Engineer: A methionine in one loop of our target, a sulfocyanin-like C-terminal domain-containing protein from Mesorhizobium, touches several side chains of the starting nanobody.

Target: MIWRKDGGWCHEQYDNWEVERFRCLPEENVMKTISRRAALGLAAAMLMAGSAGAVQAAAIVQISLWDKGASAEMPMGLAYAAPGIDFSKATMGIKASPGTVKAGEVTFNVKNDSKDTVHEMIVMYLADPGKPLPYVEAENRVDEDKAGDKGEVSELDPGKSGTLTVELKAGKYLLICNVPGHYGAGMWAEFTVDP

Starting nanobody: QLQLVESGGGLVQAGGSLRLSCTASGSTNIMGWFRQGPGKEREFVAYISRSGDDTYYADSVKGRFTISRDNAKNTLYLQMNSLKSEDTAVYYCAAFTFESLYWVLVWGKGTRVTVSS

In silico complex, binder last:
């Protein structure tokens, strides 16, 4: 439902088809919103009509690179597949939303939510899920040449963002920060690509 | 820049003991010991957390070596017992410190340990 208020247009906004909110937007934004909903309807119809060669929309993943600040303790023993991991000790990490997508083109929108520390995100293919990644002890980081590197958003200063678009086949992946010490401190997340 | 100075290396007979020290010029997070034997790559020996509550050892030294720290003195220790000829190496102190936007791993210049038979 659309109505005017204060020189703008108001409409019901849906988070889910059962949950309603309303929002007031300038006139041009209302037309944009209506156009997007019509485009989504047409895309769904086209996918249904072309089921033998259906085109799938690119997946979008929101990534937060977070920490508790430079004064926090840097924990040990939180590397992927480390025995007895206690994640309650983590003071930095990666959050992916969603954590699972279908195979194909994937776009990662990566934000460094830290106030003071550089972070990065590397997409690693896990040839052996549940096994440790190759590690360079003297550099305190993953051996990127030996690991299944599929792309990265290079070092981001605090508060900065970057985007990575890659083609991913079905499988298990690990998202890591490979700034020295961060992977061993638990700065990684499992990521699943479904067929 | 953070400075790390090791001491306590020397010549010791197999089965003997040594205690290494490393003094840092400022505050540190995780600290550790590494070593490099003749013709070998630098290898991990032990890590200790900032608080000193958590330790981790390489399998080759577990039960023989003890890492500890005194944060009031900015000093890291390595007690080495039951020394073997295989423990002959230059021992390096390592520490994480925060500089600008990075946790930086800083190295000392090393102290030589020679274990004779």
């Amino acid at each position: 439902m659309i109505w005017r208020k204060d020189g703008g247009w108001c409409h019901e906004q849906y988070d889910n088809w059962e949950v309603e909110r309303f929002r007031c937007l300038p006139e041009e934004n209302v037309m944009k919103t209506i156009s997007r909903r019509a485009a989504l309807g047409l895309a769904a119809a086209m996918l249904m009509a072309g089921s033998a060669g259906a085109v799938q929309a690119a997946a979008i993943v929101q990534i937060s690179l977070w920490d508790k600040g430079a004064s926090a303790e840097m924990p040990m023993g939180l590397a992927y597949a480390a025995p007895g991991i206690d994640f309650s000790k983590a003071t930095m990490g990666i959050k992916a939303s969603p954590g699972t997508v279908k195979a194909g083109e994937v776009t990662f929108n990566v934000k460094n939510d830290s106030k003071d520390t550089v972070h990065e995100m590397i997409v690693m293919y896990l040839a052996d899920p549940g096994k440790p990644l190759p590690y360079v002890e003297a550099e305190n980081r993953v051996d990127e040449d030996k690991a299944g590197d599929k792309g990265e958003v290079s070092e981001l200063d605090p508060g900065k963002s970057g985007t990575l678009t890659v083609e991913l086949k079905a499988g298990k992946y690990l998202l890591i920060c490979n700034v020295p010490g961060h992977y061993g401190a638990g700065m990684w997340a499992e990521f699943t690509v479904d067929p | 820049q953070l400075q790390l100075v090791e001491s306590g290396g020397g010549l010791v007979q197999a089965g003997g003991s040594l205690r290494l020290s490393c003094t840092a010029s400022g505050s540190t997070n995780i600290m550790g010991w590494f070593r490099q034997g003749p013709g070998k790559e630098r290898e991990f020996v032990a890590y200790i957390s900032r608080s000193g509550d958590d330790t981790y050892y390489a399998d080759s030294v577990k039960g023989r070596f003890t890492i500890s720290r005194d944060n009031a003195k900015n000093t890291l220790y390595l007690q080495m017992n039951s020394l073997k000829s295989e423990d002959t190496a230059v021992y390096y102190c390592a520490a994480f410190t925060f500089e600008s936007l990075y946790w930086v791993l800083v190295w000392g210049k090393g102290t030589r340990v020679t274990v004779s038979s």

Analyst: That is target M74, with each chain numbered sequentially rather than by an antibody scheme. Every structure and outcome here is computed, and none rests on an experiment. Each step makes substitutions in the parent, the best binder so far.

Engineer: Binder N29 rests against M74 and hydrogen-bonds to the backbone of target A72 and M74. What does N29Y do?

Analyst: It comes out far behind in the prediction, with no reliable pose. A tyrosine ring probably cannot fit where the short amide reaches the loop's backbone.

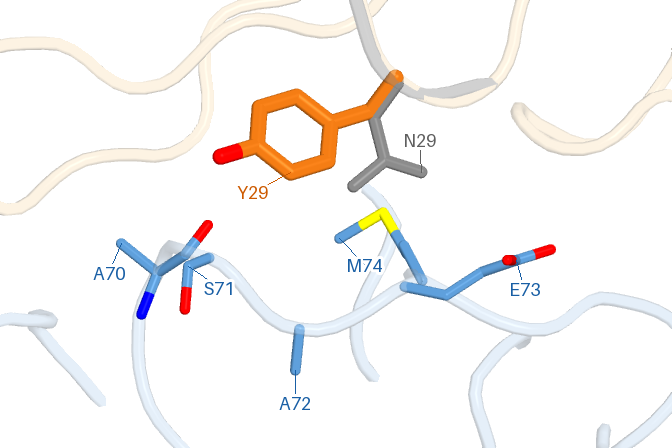
N29Y is shown beside target A72, E73 and M74, with the old side chain gray, the new one orange and target residues blue. Here and below, any dashes link polar atoms that lie close in one sampled model; the text counts only contacts that most of the models share.

Engineer: And R50S+F96L? R50 bonds to target S71's backbone and touches E73, while F96 packs against M74, N140, P180 and G181.

Analyst: The pair is predicted to bind much worse and cannot be placed with confidence. Both side chains shrink, so either could leave its partners out of reach.

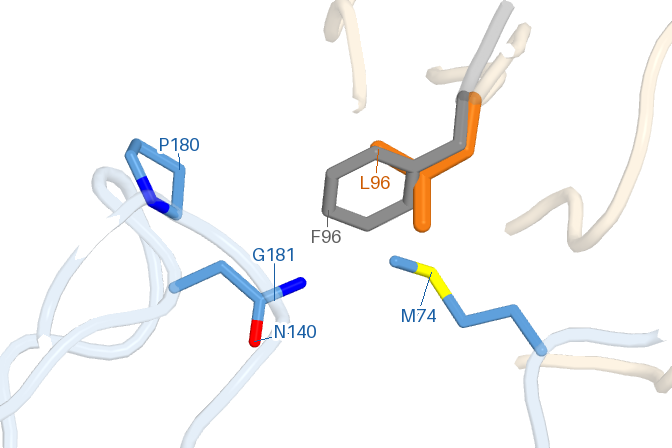
F96L appears with target M74, N140, P180 and G181.

Engineer: L105 only grazes target A138 and N140. How does L105N fare?

Analyst: It falls far behind in the prediction, without a dependable pose. Such faint contacts don't explain that; perhaps leucine supports the binder's own loop.

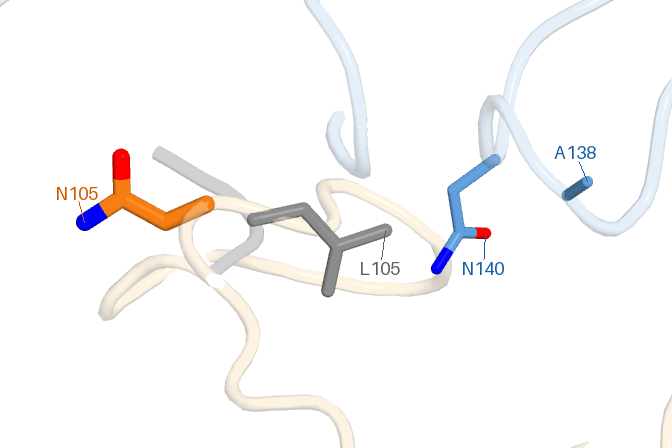
L105N is drawn near target A138 and N140.

Engineer: N29W+I30W replaces that backbone-binding asparagine and its neighbor, which lies against target M74 and M76. What happens?

Analyst: Predicted binding is much worse, and no convincing complex forms. Adjacent tryptophans may overcrowd the target loop, though neither is tested alone.

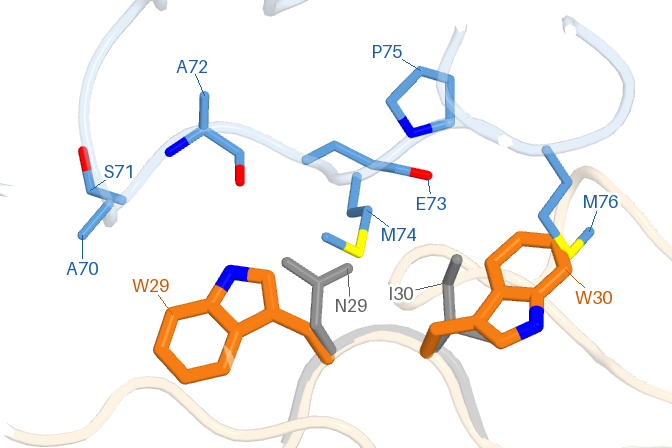
N29W+I30W is shown along target A70 through M76.

Engineer: Next is I30P+Y102R. I30 has those methionine contacts, and Y102 touches target V118 and hydrogen-bonds to E155.

Analyst: This comes out far ahead in the prediction and becomes the parent. P30 keeps the M74 contact, and R102 forms a salt bridge with E155. The pose shifts, adding hydrogen bonds from binder F44 to target E137 and binder S51 to target E73. Proline may stiffen its loop into a useful shape, but this step cannot divide the credit.

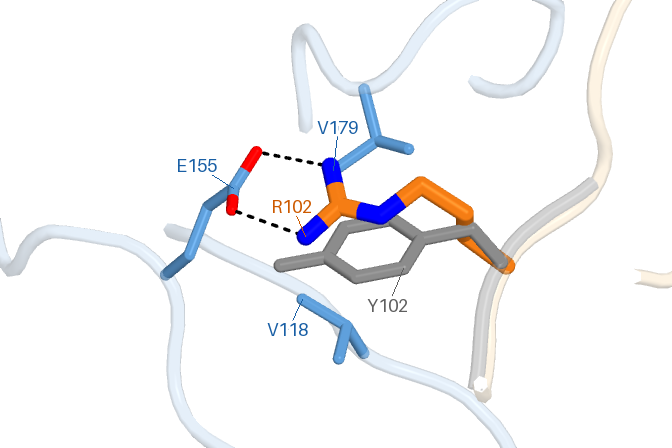
Y102R appears beside target V118, E155 and V179.

Engineer: What about Y47M+L101V? Y47 now bonds to target M74's backbone and touches P75 and M76. L101 lies against V118 and P158, with a backbone-to-backbone hydrogen bond to V118.

Analyst: The prediction is about level, so the parent stays. M47 touches only M76, while V101 keeps leucine's contacts. Valine plausibly suffices because it is also hydrophobic, and the backbone bond needs no particular side chain.

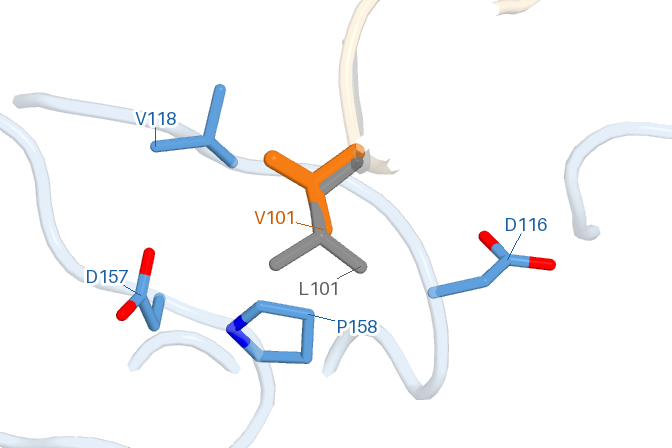
L101V is shown with target V118 and P158.

Engineer: And N29G+L105Q? N29 still bonds to the target backbone, and L105 just brushes N140.

Analyst: Predicted binding is essentially unchanged, and neither substitution is kept. G29 has no lasting contact, Q105 skims target A138, E139 and N140, and binder R50 gains a bond to target A70's backbone. So N29's bonds look dispensable in this combination, and a polar residue at 105 can be tolerated.

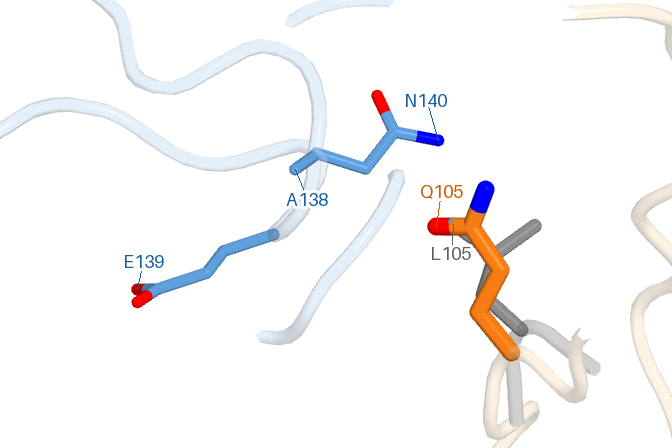
L105Q is drawn near target A138, E139 and N140.

Engineer: In S49M+R50W, S49 scarcely reaches target E73, while R50 hydrogen-bonds to S71 and E73. How does that compare?

Analyst: It is predicted to bind worse. M49 adds packing against target E73, M74 and P75, and W50 keeps its backbone bond to E73. However, the S71 bond disappears, as do binder N29's bonds and P30's contact with M74. The extra bulk seems to disturb its neighbors.

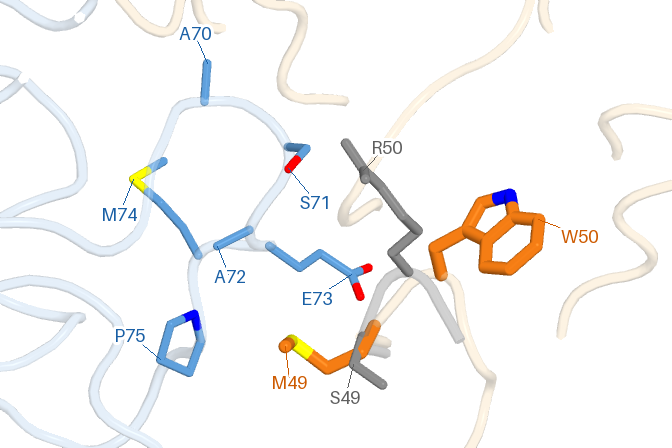
S49M+R50W appears along target A70 through P75.

Engineer: N29E+R102T changes the residues that bond to the target's A72 and M74 backbone and pair with E155. What is the result?

Analyst: It lands far behind in the prediction, with no trustworthy pose. Glutamate cannot donate hydrogen bonds as asparagine does, and threonine cannot make a salt bridge; either might contribute.

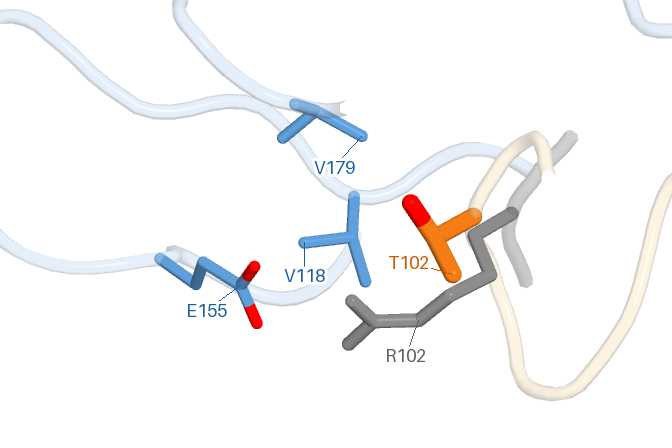
R102T is shown near target V118, E155 and V179.

Engineer: R102Y puts tyrosine back in place of the arginine paired with target E155. How does it do alone?

Analyst: It is predicted to bind better, making the new parent simply the start plus I30P. Y102 hydrogen-bonds to E155 and packs against target W9, V118 and V179, so covering this nonpolar patch seems worth more than pairing charges. It also points to I30P as the source of the earlier gain.

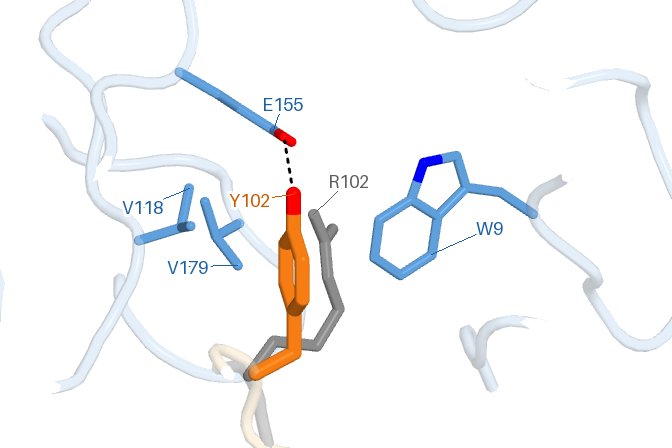
R102Y is drawn with target W9, V118, E155 and V179.

Engineer: What of F96Y+W103Y? F96 sits against target M74, N140, P180 and G181, and W103 against A70 and M74.

Analyst: That comes out behind in the prediction. Y96 hydrogen-bonds to N140 and G181 but packs only against M74. Y103 bonds to the backbone of target G69 and A70 and adds M92 and T117. The new bonds may not repay the cost of taking hydroxyls out of water.

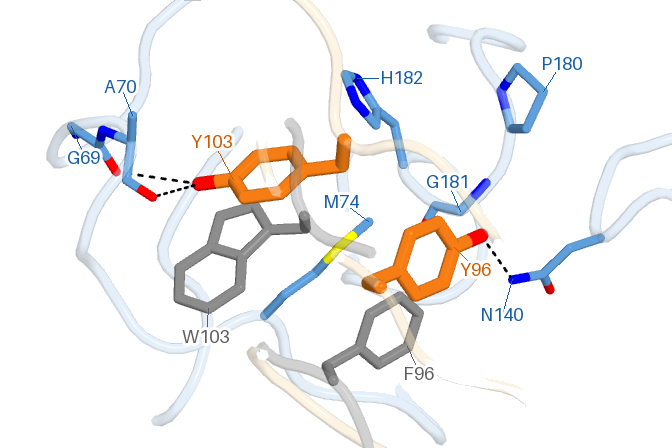
F96Y+W103Y appears among target G69, A70, M74, N140 and G181.

Engineer: And L101Y+W103F, where leucine meets target V118 and P158, and tryptophan A70 and M74?

Analyst: Worse binding is predicted. Both keep their partners, with Y101 adding target D116 and F103 adding T117. But the pose moves, and binder N29 loses its packing while Y102 leaves target W9, which may outweigh those additions.

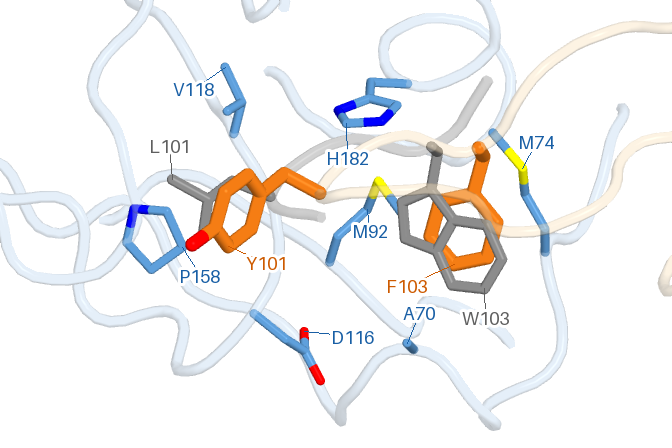
L101Y+W103F is shown with target A70, M74, D116, V118 and P158.

Engineer: Next is Y102R+L105W. Y102 contacts target W9, V118, E155 and V179; L105 hardly meets N140.

Analyst: The prediction puts it far behind. R102 pairs with E155 and touches V118 but gives up W9 and V179, while W105 remains marginal. Arginine alone trails tyrosine by less, so tryptophan probably adds a penalty that its contacts don't explain.

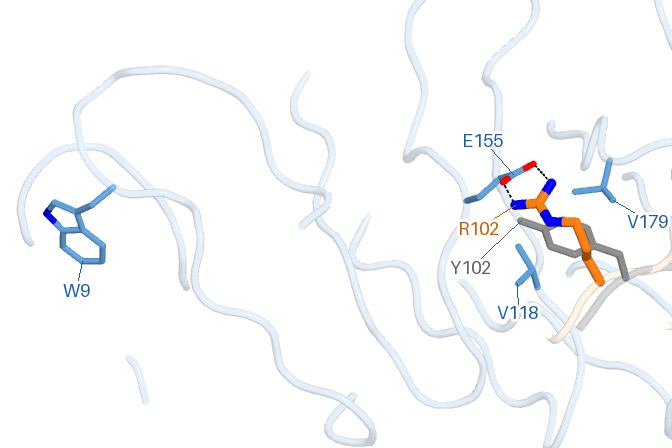
Y102R is drawn beside target W9, V118, E155 and V179.

Engineer: D54 forms a salt bridge with target K89, and F96 lies between M74, N140, P180 and G181. What does D54A+F96P do?

Analyst: It is predicted to bind much worse, and its placement is uncertain. Losing the charge pair, losing the ring or constraining the backbone with proline could each be responsible.

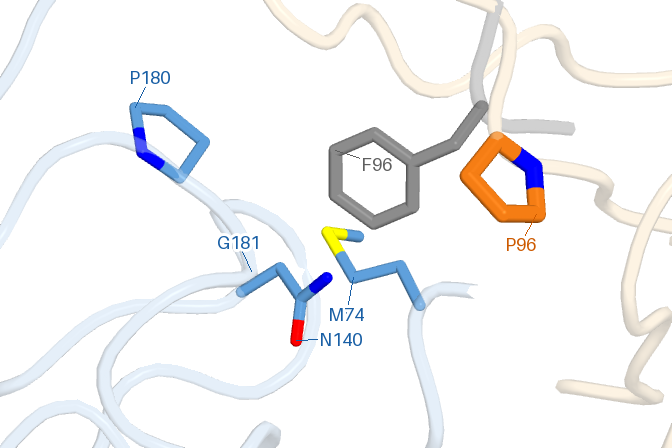
F96P appears with target M74, N140, P180 and G181.

Engineer: How about Y102G+W103L, replacing the rings on the target's V118 patch and on A70 and M74?

Analyst: It comes out far behind in the prediction, lacking any settled pose. Much aromatic surface goes at once, and glycine may also loosen the binder's loop.

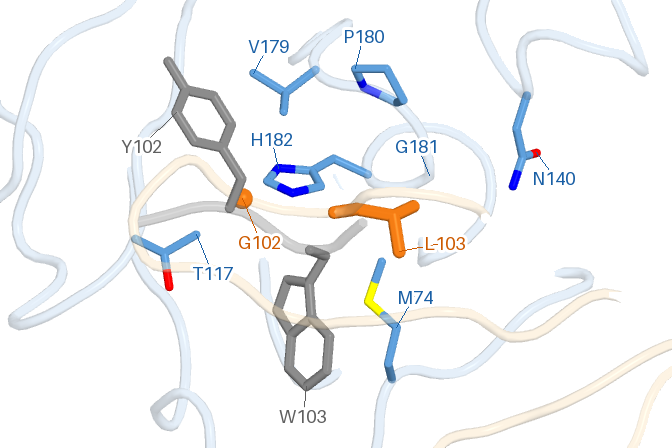
Y102G+W103L is shown near target M74, T117, V179 and H182.

Engineer: And Y47W+Y102H? Y47 now touches target M76 and bonds to its backbone, while Y102 still meets W9, V118, E155 and V179.

Analyst: The pair comes out ahead in the prediction and is carried forward. W47 rests on M76, H102 on target R4 and V118, and both tyrosine hydrogen bonds go. In the shifted pose, binder F44 and R50 gain packing against target E137 and E73, respectively. A better overall fit is plausible, but neither substitution is isolated.

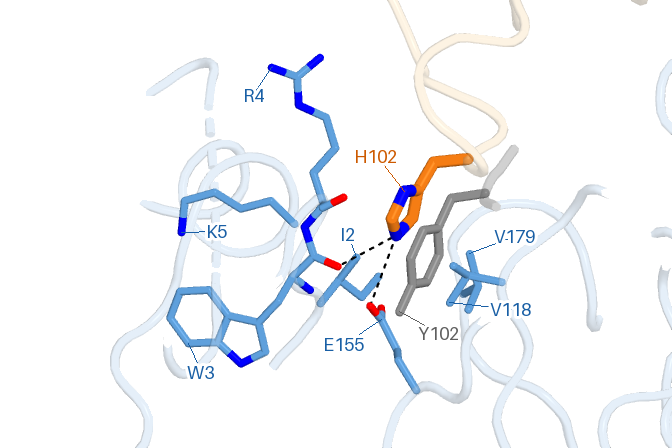
Y102H is drawn with target R4, V118, E155 and V179.

Engineer: What about R50K+L101R? R50 engages target S71 and E73, and L101 contacts D116, V118 and P158.

Analyst: It is predicted to bind worse. K50 holds E73 but loses S71, and R101 keeps the V118 backbone bond but packs only against P158. Lysine probably cannot reproduce arginine's bonding geometry, and a charge at 101 may suit that largely nonpolar spot poorly.

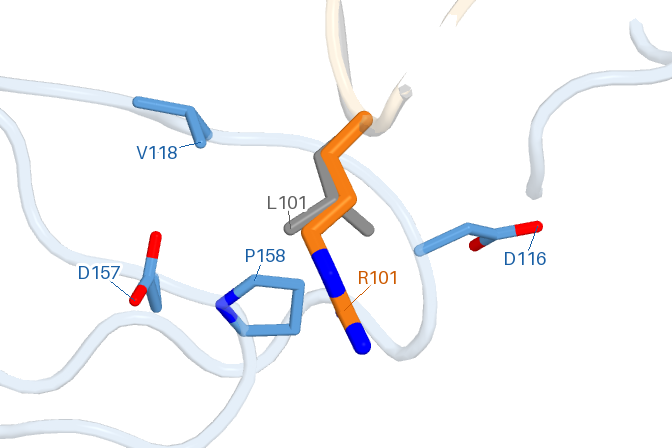
L101R appears beside target D116, V118 and P158.

Engineer: Which design ranks highest overall?

Analyst: The one carrying I30P+Y47W+Y102H, which has a confidently modelled interface and is predicted to bind far better than the start: QLQLVESGGGLVQAGGSLRLSCTASGSTNPMGWFRQGPGKEREFVAWISRSGDDTYYADSVKGRFTISRDNAKNTLYLQMNSLKSEDTAVYYCAAFTFESLHWVLVWGKGTRVTVSS

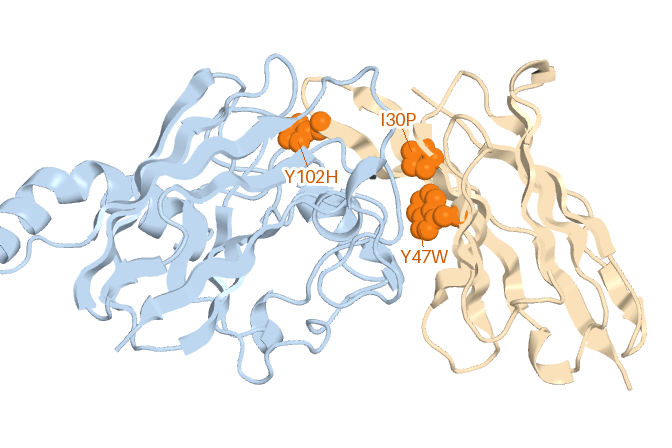
The whole complex shows the target in pale blue and the binder in pale orange, with side chains that differ from the start as orange spheres.

Engineer: So what does this target want from a binder?

Analyst: The predictions favor nonpolar packing around target M74 and M76, supplied by binder P30, W47, F96 and W103, with the clearest evidence for proline. They favor hydrogen-bond partners along that same target loop, from binder R50, S51 and a compact N29, although glycine at 29 is tolerated in one pairing.

At target V118, they favor leucine or valine at binder 101, keeping the backbone bond, and a tyrosine or histidine ring at 102. Binder F44 against target E137 and binder D54 paired with target K89 extend the interface, though neither is tested alone.

They disfavor tyrosine at 29 and asparagine at 105. Less certainly, because the substitutions come in pairs, they disfavor tryptophan or a negative charge at 29, added bulk at 30, 49, 50 or 105, arginine at 101, and replacing F96 or W103. Extra contacts alone do not ensure better predicted binding, especially when neighboring residues lose theirs.